# Mutating a Minibinder for Ubiquitin Carboxyl-Terminal Hydrolase 8-like

The target is ubiquitin carboxyl-terminal hydrolase 8-like, from Euteleostomi.

Target sequence: MPAVSSGVKDLYLSTNLGDLNKKAEVKPDKINTKSYVQSACKIFKAAEECRLDGDEEKAYVLYMKYLTVYDLIKKRPDFKQQQEFFLSLLGPTSFKKAIEEAEKLSESLKLRYEEVEVRKKLEEKERQEEKKRREDKVEKDGGRASPKGGKEIKKVKEQKELKNGPSIGEDGNQQTD

Starting binder, 75 residues: SNETMRELRKMDMFLRIMRKLLILDAEANREIKAVLAANGNKLTPDVRRQIGAITARYYRGYDEVVEEEEAKFRQ

Computed backbone of the complex, before any changes:
């Protein structure tokens, strides 16, 4: 029964988590702490809306942006003097929720981006194999004998399994400590 | 690439710091509430001094968390 569709939006915003983190960066600016707090509240609400819409990329960016702004607000001198007031606006529940959701989204998006990269590599490999078959056909039809030892058109695959391997990227996701 | 893996490790470090900060926030807020409750919720000069000490300890703890995690990241 195909009742497992998630309602999650297709990837559209980025190709990797590193780029999403860059989109979550906050520019230093000169606005007061109250304006930062108000912005943080709006960012959190928007993150929740995006999450409920299934927009994982935008939700992740907004949750990470919220956490970044939260951290910057906590370090400002006027926040330290008005701590009770600003904490009532930010709410520790929202801080906890943003951490939890950002962690979930990072794991989901990591796997999703890796799956796309694996698929792209396989599609590129198939295009190169088809191009080679067309070149070999033209050479043969053009009257050139092809007693070459390179007649294996496939079977020279890396041992990459297509099934259940969305994290098998060779582009830098093999870091282990 | 090495840059991509470094950015992923930075993200993981940032979220770990946020988790530890959450714990420090809860501890500081509990202590502040206790000081206020013990003083009839009045912000006398002595109560403000006590809250200031709690807040200062919180920020020292925060700096220590960041330093520790950044040291691990450099390893």
């Amino acid at each position: 029964m195909p009742a497992v569709s998630s309602g999650v939006k297709d990837l559209y915003l980025s190709t990797n988590l590193g780029d999403l983190n860059k989109k979550a960066e906050v520019k230093p600016d000169k606005i007061n702490t109250k304006s930062y707090v108000q912005s943080a509240c709006k960012i959190f609400k928007a993150a929740e809306e995006c999450r409920l819409d299934g927009d994982e990329e935008k939700a992740y960016v907004l949750y990470m942006k919220y956490l970044t702004v939260y951290d910057l607000i906590k370090k400002r001198p006027d926040f330290k003097q008005q701590q009770e007031f600003f904490l009532s606006l930010l709410g520790p529940t929202s801080f906890k929720k943003a951490i939890e959701e950002a962690e979930k989204l990072s794991e989901s998006l990591k796997l999703r981006y890796e799956e796309v990269e694996v698929r792209k590599k396989l599609e590129e490999k198939e295009r190169q194999e088809e191009k080679k078959r067309r070149e070999d056909k033209v050479e043969k039809d053009g009257g050139r004998a092809s007693p070459k030892g390179g007649k294996e058109i496939k079977k020279v695959k890396e041992q990459k399994e297509l099934k259940n391997g969305p994290s098998i990227g060779e582009d830098g996701n093999q870091q282990t400590d | 690439s090495n840059e991509t893996m470094r950015e992923l490790r930075k993200m993981d470090m940032f979220l770990r710091i946020m988790r530890k900060l959450l714990i420090l926030d809860a501890e500081a807020n509990r202590e502040i509430k206790a000081v206020l409750a013990a003083n009839g919720n009045k912000l006398t000069p002595d109560v403000r001094r006590q809250i200031g000490a709690i807040t200062a300890r919180y920020y020292r703890g925060y700096d220590e968390v960041v330093e520790e995690e950044e040291a691990k990241f450099r390893q």

Every structure and every binding outcome below is computed, not measured in a laboratory.

## 1. M5L, M11Q, L22T and T55L

In the variant with M5L, M11Q, L22T and T55L, the predicted bond with the target is far weaker than in the parent, meaning the best design so far (here, the starting binder). The parent is kept.

Met11, on helix 1, packs against the target's Leu17, Asn21, Tyr60 and Ser106. Leu22, further along that helix, packs against the target's Phe95, Lys96 and Ile99. Met5 has no steady contact, and Thr55 on helix 2 only grazes the target's Gln83. The model cannot place the variant with confidence, so there are no new contacts to read. One likely factor is that L22T puts a polar group where a greasy one met Phe95 and Ile99, but the four mutations are not separated.

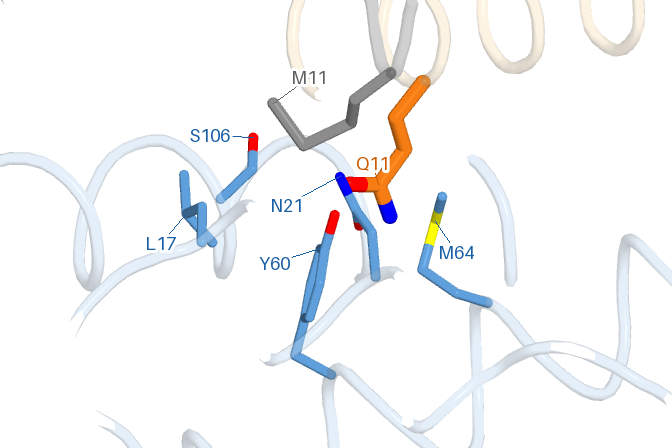
Close-up of M11Q, laid onto the earlier design's pose, with the old side chain in gray, the new one in orange and the target's Leu17, Asn21, Tyr60, Met64 and Ser106 in blue. Dashes in these pictures mark polar contacts in a single prediction; the text follows the consensus of the predictions, so the two can differ.

## 2. M11E, L15Y, D25V and Y59D

Swapping in M11E, L15Y, D25V and Y59D is predicted to leave the binder a far weaker binder of the target. The parent stays as it was.

In the parent, Leu15 packs on the target's Met64, while Asp25, near the end of helix 1, hydrogen-bonds to Tyr70 and forms a salt bridge with Lys74. Tyr59, on helix 2, hydrogen-bonds to the backbone of Lys74 and packs on Lys74 and Lys80. No trustworthy pose emerges for the variant. Valine carries no charge, so D25V must give up the salt bridge, and this probably contributes. How much each mutation costs remains unknown.

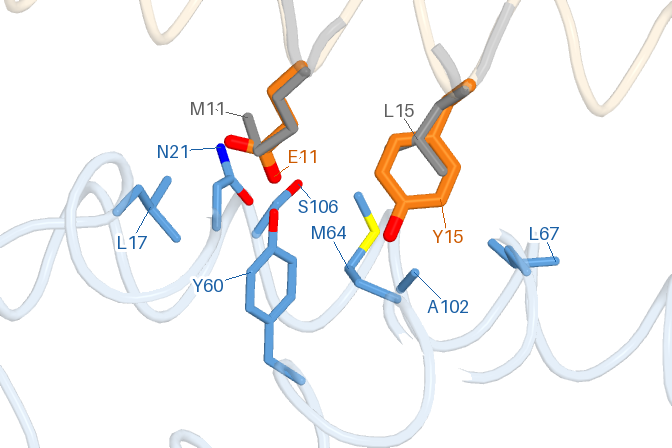
Close-up of M11E and L15Y, laid onto the earlier design's pose, with the target's Leu17, Asn21, Tyr60, Met64, Leu67, Ala102 and Ser106.

## 3. M11R, F14R, D25E and Y62A

Swap in M11R, F14R, D25E and Y62A and the binder ends up, by prediction, much weaker. The parent is unchanged.

Phe14 sits mid-helix 1 and packs on the target's Met64, Leu67 and Thr68. Tyr62, on helix 2, hydrogen-bonds to the target's Asp71 and Lys75 and also packs on Lys75. The variant's position on the target is too uncertain to show what replaces these contacts. A plausible reason for the loss is that F14R sets a charge against the greasy Met64 and Leu67. D25E, by contrast, keeps the acid that faces Lys74.

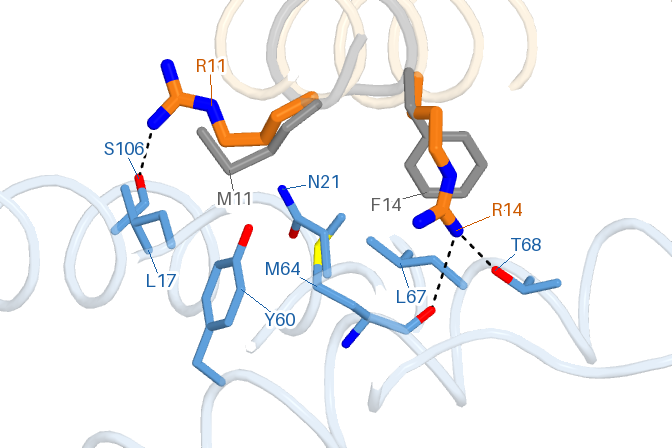
Close-up of M11R and F14R, with the target's Leu17, Asn21, Tyr60, Met64, Leu67, Thr68 and Ser106.

## 4. M11Q, F14L, R19K and L22V

The model estimates that M11Q, F14L, R19K and L22V together greatly diminish binding. The parent carries on.

These mutations look milder. F14L and L22V stay greasy, and R19K keeps the positive charge with which Arg19, on helix 1, forms a salt bridge to the target's Glu103. Even so, the model finds no reliable placement. Leucine and valine are smaller than the residues they replace, so a poorer fill of the greasy surface may be part of the cause. The set cannot say which mutation matters most.

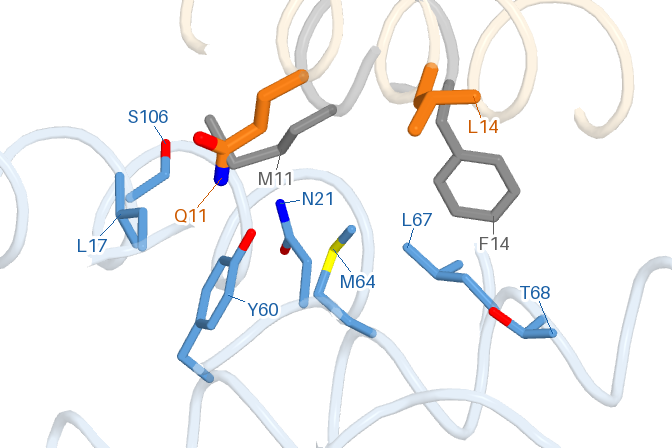
Close-up of M11Q and F14L, laid onto the earlier design's pose, with the target's Leu17, Asn21, Tyr60, Met64, Leu67, Thr68 and Ser106.

## 5. L22I

Once L22I is made, the interaction with the target is predicted to be severely undermined. The parent keeps Leu22.

This mutation stands alone, so the loss belongs to it. Leucine and isoleucine have the same size and the same greasy character; only the branching differs. The parent's Leu22 packs on the target's Phe95, Lys96 and Ile99, and the variant yields no dependable pose to compare. Shape may therefore matter here, though the contacts do not explain so large a drop. The result also recasts steps 1 and 4, since both changed position 22.

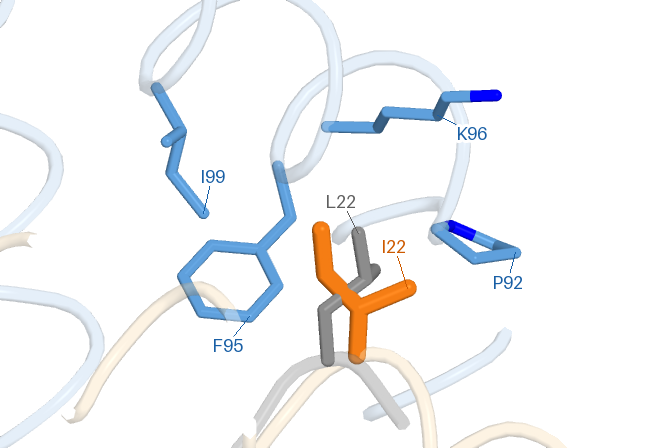
Close-up of L22I, with the target's Pro92, Phe95, Lys96 and Ile99.

## 6. F14W, M18F, R19L and Y62W

In the variant with F14W, M18F, R19L and Y62W, the bond with the target is predicted to be far weaker than in the parent, which remains in place.

Met18, on helix 1, packs on the target's Leu67, Asp71, Phe95 and Ile99. Next to it, Arg19 pairs with Glu103. The variant's pose is again unresolved. R19L removes the positive charge that answers Glu103, a likely cost, but three aromatic replacements arrive with it and their effects cannot be told apart.

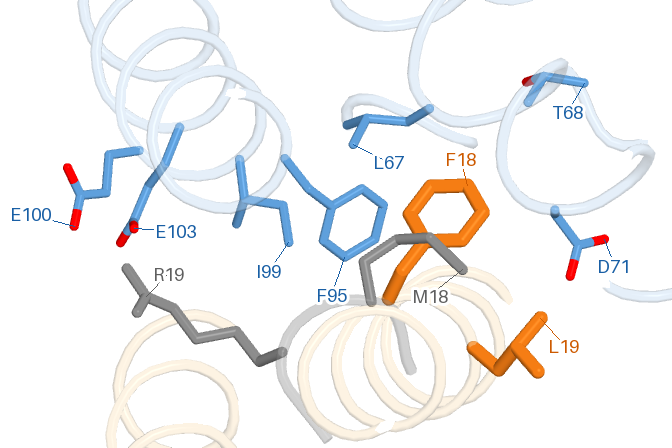
Close-up of M18F and R19L, with the target's Leu67, Thr68, Asp71, Phe95, Ile99, Glu100 and Glu103.

## 7. S1Y, M11W, F14H and T55L

Swapping in S1Y, M11W, F14H and T55L is expected to leave the binder a much weaker binder of the target. The parent does not change.

Ser1 lies in the loop before helix 1 and has no steady contact, and Thr55 has only its faint touch on Gln83. The more exposed bets are Met11 and Phe14, which both pack on the target. Histidine is more polar than phenylalanine, so F14H probably suits Met64 and Leu67 less well. With no confident pose for the variant, that stays an inference.

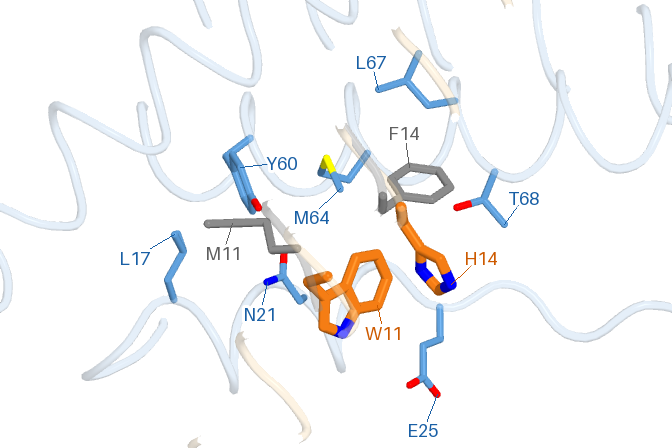
Close-up of M11W and F14H, with the target's Leu17, Asn21, Glu25, Tyr60, Met64, Leu67 and Thr68.

## 8. D25I

Swap in D25I and the binder ends up, by prediction, plainly weaker. The parent keeps Asp25.

Here the variant can be placed, and the mutation is alone. Asp25 hydrogen-bonds to the target's Tyr70 and forms a salt bridge with Lys74. Ile25 packs on Tyr70 and Phe95 instead. It gains greasy contact but has no charge to offer Lys74, and that lost pairing probably outweighs the gain.

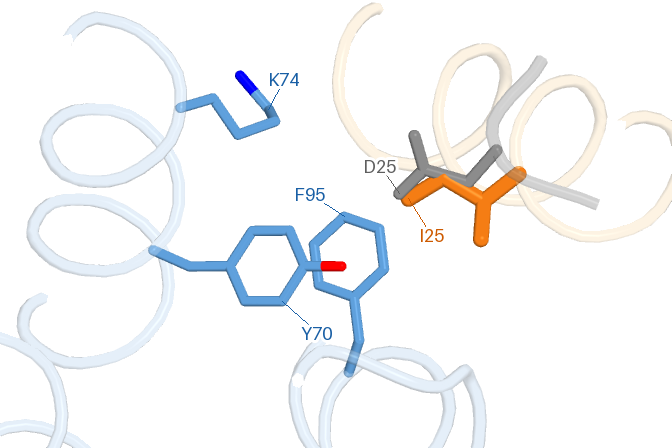
Close-up of D25I, with the target's Tyr70, Lys74 and Phe95.

## 9. L21F, L22M, D25E and Y62N

The model estimates that L21F, L22M, D25E and Y62N together leave binding about the same. The parent is retained.

Phe21 packs on the target's Phe95, as Leu21 does. Met22 keeps all of Leu22's contacts, and Glu25 keeps both the hydrogen bond to Tyr70 and the salt bridge with Lys74. Only position 62 loses ground: Asn62 lightly touches Lys74, where Tyr62 engaged Asp71 and Lys75. The preserved contacts fit an even result, though small gains and losses could be cancelling.

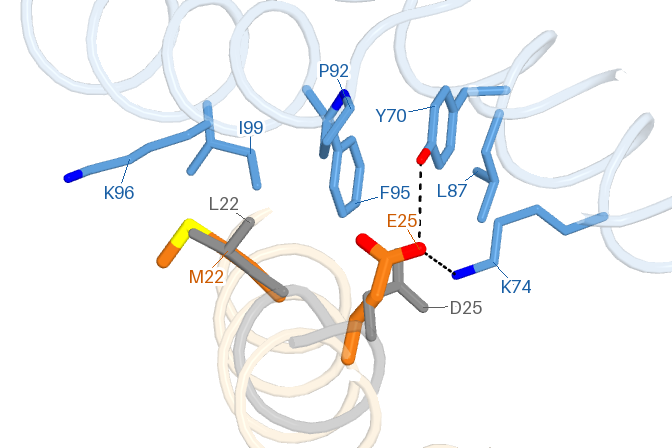
Close-up of L22M and D25E, with the target's Tyr70, Lys74, Leu87, Pro92, Phe95, Lys96 and Ile99.

## 10. L8I

Once L8I is made, the interaction with the target is predicted to be strengthened, and Ile8 joins the parent.

Position 8 lies near the start of helix 1. Leu8 packs on the target's Leu17, and so does Ile8. Greasy still meets greasy, which explains why nothing is lost, but the contacts do not show where the improvement comes from.

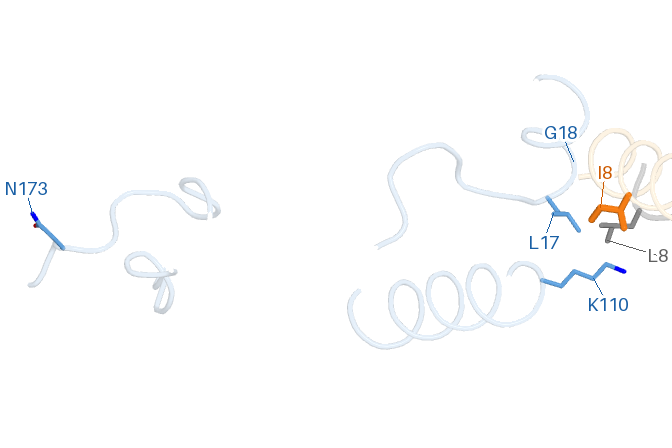
Close-up of L8I, with the target's Leu17, Gly18, Lys110 and Asn173.

## 11. E7Q, I8L, F14D and L15Q

In the variant with E7Q, I8L, F14D and L15Q, the bond with the target is predicted to be far weaker than in the parent, so Ile8 and the rest stay.

Glu7, on helix 1, packs on the target's Gly18 and Lys22, with the target's like-charged Glu25 nearby. Phe14 packs on Met64 and Leu67, and Leu15 on Met64. The variant has no settled pose. F14D and L15Q both bring polar groups to greasy Met64, a probable source of trouble, but neither is tested alone.

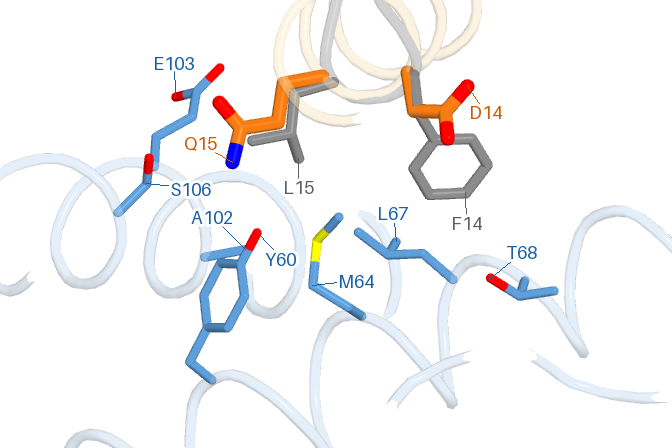
Close-up of F14D and L15Q, laid onto the earlier design's pose, with the target's Tyr60, Met64, Leu67, Thr68, Ala102, Glu103 and Ser106.

## 12. T4I, M5Q, L21I and D25E

Swapping in T4I, M5Q, L21I and D25E is predicted to leave the binder a stronger binder of the target. All four mutations enter the parent.

Ile4 packs on the target's Asn16, as Thr4 did, and Gln5 is as free of contact as Met5. Ile21 packs on Phe95, which Leu21 only brushed. Glu25 hydrogen-bonds to Tyr70 and packs on Tyr70 and Phe95, though the salt bridge Asp25 made with Lys74 is not seen in this model. Unchanged Leu15 also gains packing on Ala102 and Glu103. The added contact may account for the improvement, but credit belongs to the set.

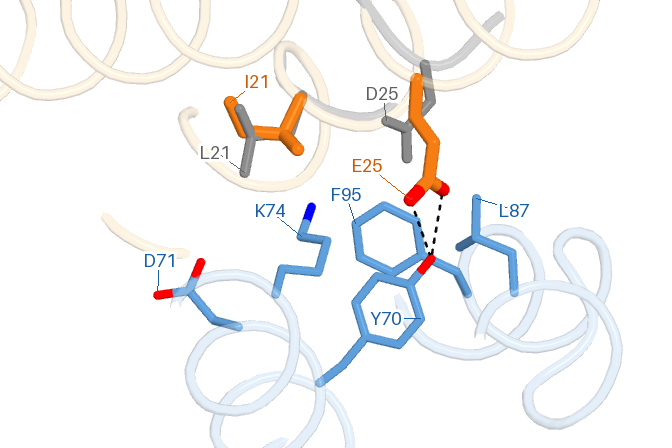
Close-up of L21I and D25E, with the target's Tyr70, Asp71, Lys74, Leu87 and Phe95.

## 13. T55Y

Swap in T55Y and the binder ends up, by prediction, binding about like the parent. Thr55 stays.

Thr55, on helix 2, lightly touches the target's Lys80 and Gln83. The larger Tyr55 packs properly on Gln83. More contact brings no clear gain, perhaps because this spot lies at the margin of the interface.

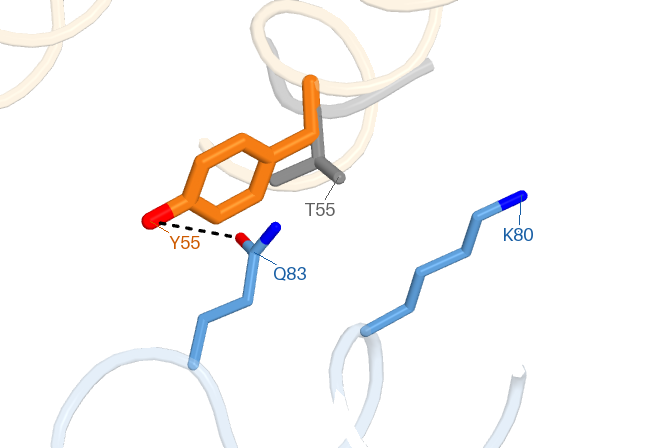
Close-up of T55Y, with the target's Lys80 and Gln83.

## 14. E64R

The model estimates that E64R leaves binding about the same, and the parent keeps Glu64.

Position 64 is on helix 2 and has no steady target contact with either side chain. Reversing a charge is a drastic mutation, yet with no partner within reach it probably has little to act on.

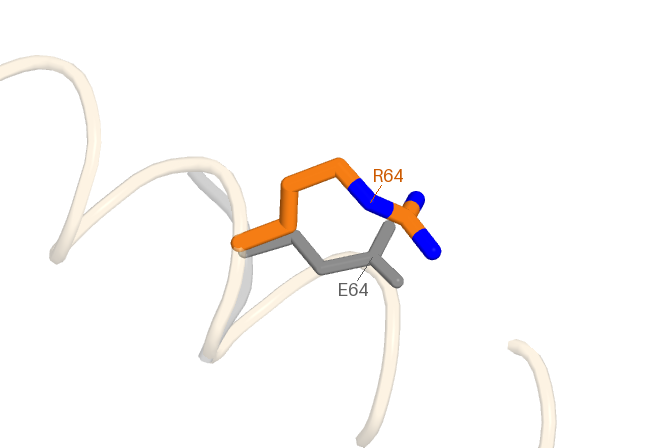
Close-up of E64R, where no target residue is close enough to be drawn.

## 15. M11G, R19K, N41Q and Y62R

Once M11G, R19K, N41Q and Y62R are made, the interaction with the target is predicted to be strengthened. All four are carried forward.

Gly11 keeps only light touches on the target's Asn21 and Met64, where Met11 packed on Leu17, Asn21, Tyr60 and Met64. Lys19 holds the salt bridge with Glu103 and packs on Ile99 and Glu103. Position 41, in a loop, touches nothing before or after. Arg62 exchanges Tyr62's hydrogen bond to Asp71 for a salt bridge, despite sitting near like-charged Lys75. That new charge pairing may help, but the mutations are not isolated, and the loss of Met11's packing is evidently affordable in this company.

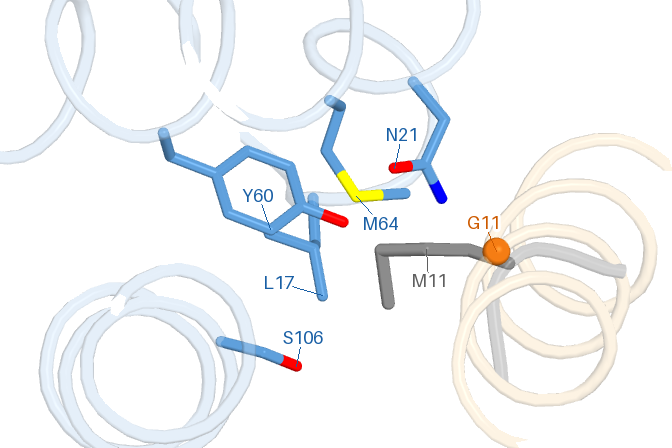
Close-up of M11G, with the target's Leu17, Asn21, Tyr60, Met64 and Ser106.

## 16. I4Y, D12L, F14H and K19H

In the variant with I4Y, D12L, F14H and K19H, the bond with the target is predicted to be far weaker than in the parent, which is left intact.

Asp12, on helix 1, forms a salt bridge with the target's Lys110; Lys19 forms one with Glu103. Ile4 packs on Asn16, and Phe14 on Met64, Leu67 and Thr68. The variant cannot be placed with confidence. Leucine has no charge for Lys110, so D12L likely contributes, in a share that cannot be measured here.

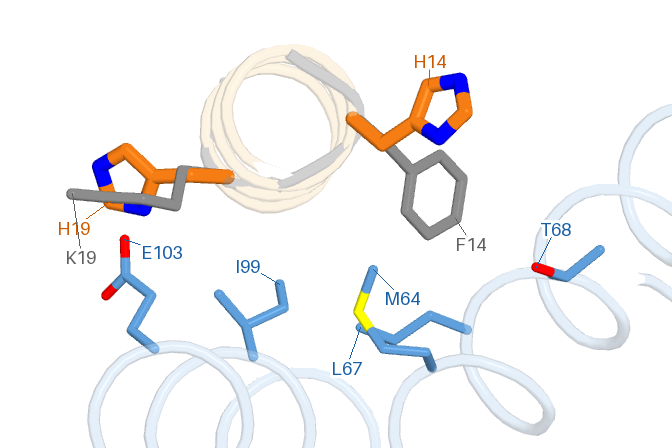
Close-up of F14H and K19H, laid onto the earlier design's pose, with the target's Met64, Leu67, Thr68, Ile99 and Glu103.

## The final design

The best design is the parent that emerges from step 15, predicted to bind far more strongly than the starting binder.

Final binder: SNEIQREIRKGDMFLRIMKKILILEAEANREIKAVLAANGQKLTPDVRRQIGAITARYYRGRDEVVEEEEAKFRQ

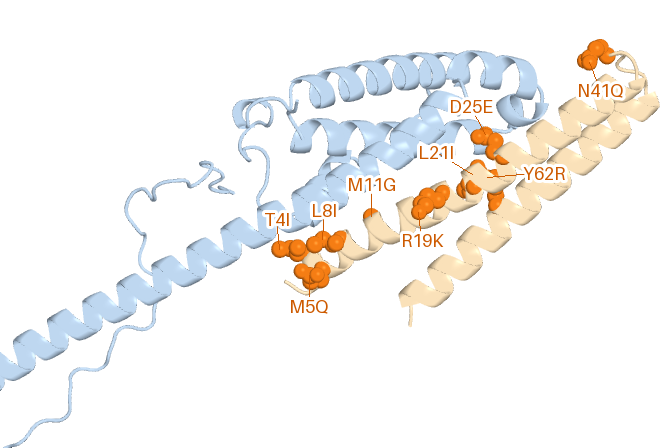
The whole final complex, with the target in pale blue, the binder in pale orange and the side chains that differ from the start as orange spheres.

## What this target wants from a binder

The predictions favor a greasy stripe along helix 1, flanked by charges that answer the target's own. Position 22 gives the clearest lesson: leucine suits Phe95, Lys96 and Ile99, methionine is tolerated in a mixed set, and isoleucine alone is very costly. At position 8, isoleucine is favored over leucine against Leu17. Phe14, Leu15 and Met18 supply greasy contact around Met64, Leu67 and Phe95. Every set that replaces any of them fares far worse, so keeping them is prudent, though none is tested alone. Position 21 accepts several greasy side chains against Phe95.

For charge, position 25 wants an acid near Tyr70 and Lys74: isoleucine alone weakens the prediction, while glutamate appears in the improved design. Position 19 favors a positive charge facing Glu103, and Asp12 is worth keeping opposite Lys110. On helix 2, Tyr58 and Tyr59 both engage Lys74, and Arg62 can pair with Asp71.

Position 11 is a caution. Its polar, charged and tryptophan versions appear only in failing sets, yet glycine sits in the best design, so large side chains there are not essential. Avoid uncharged residues at 25, treat even subtle changes at 22 with suspicion, and expect little from positions 55 and 64.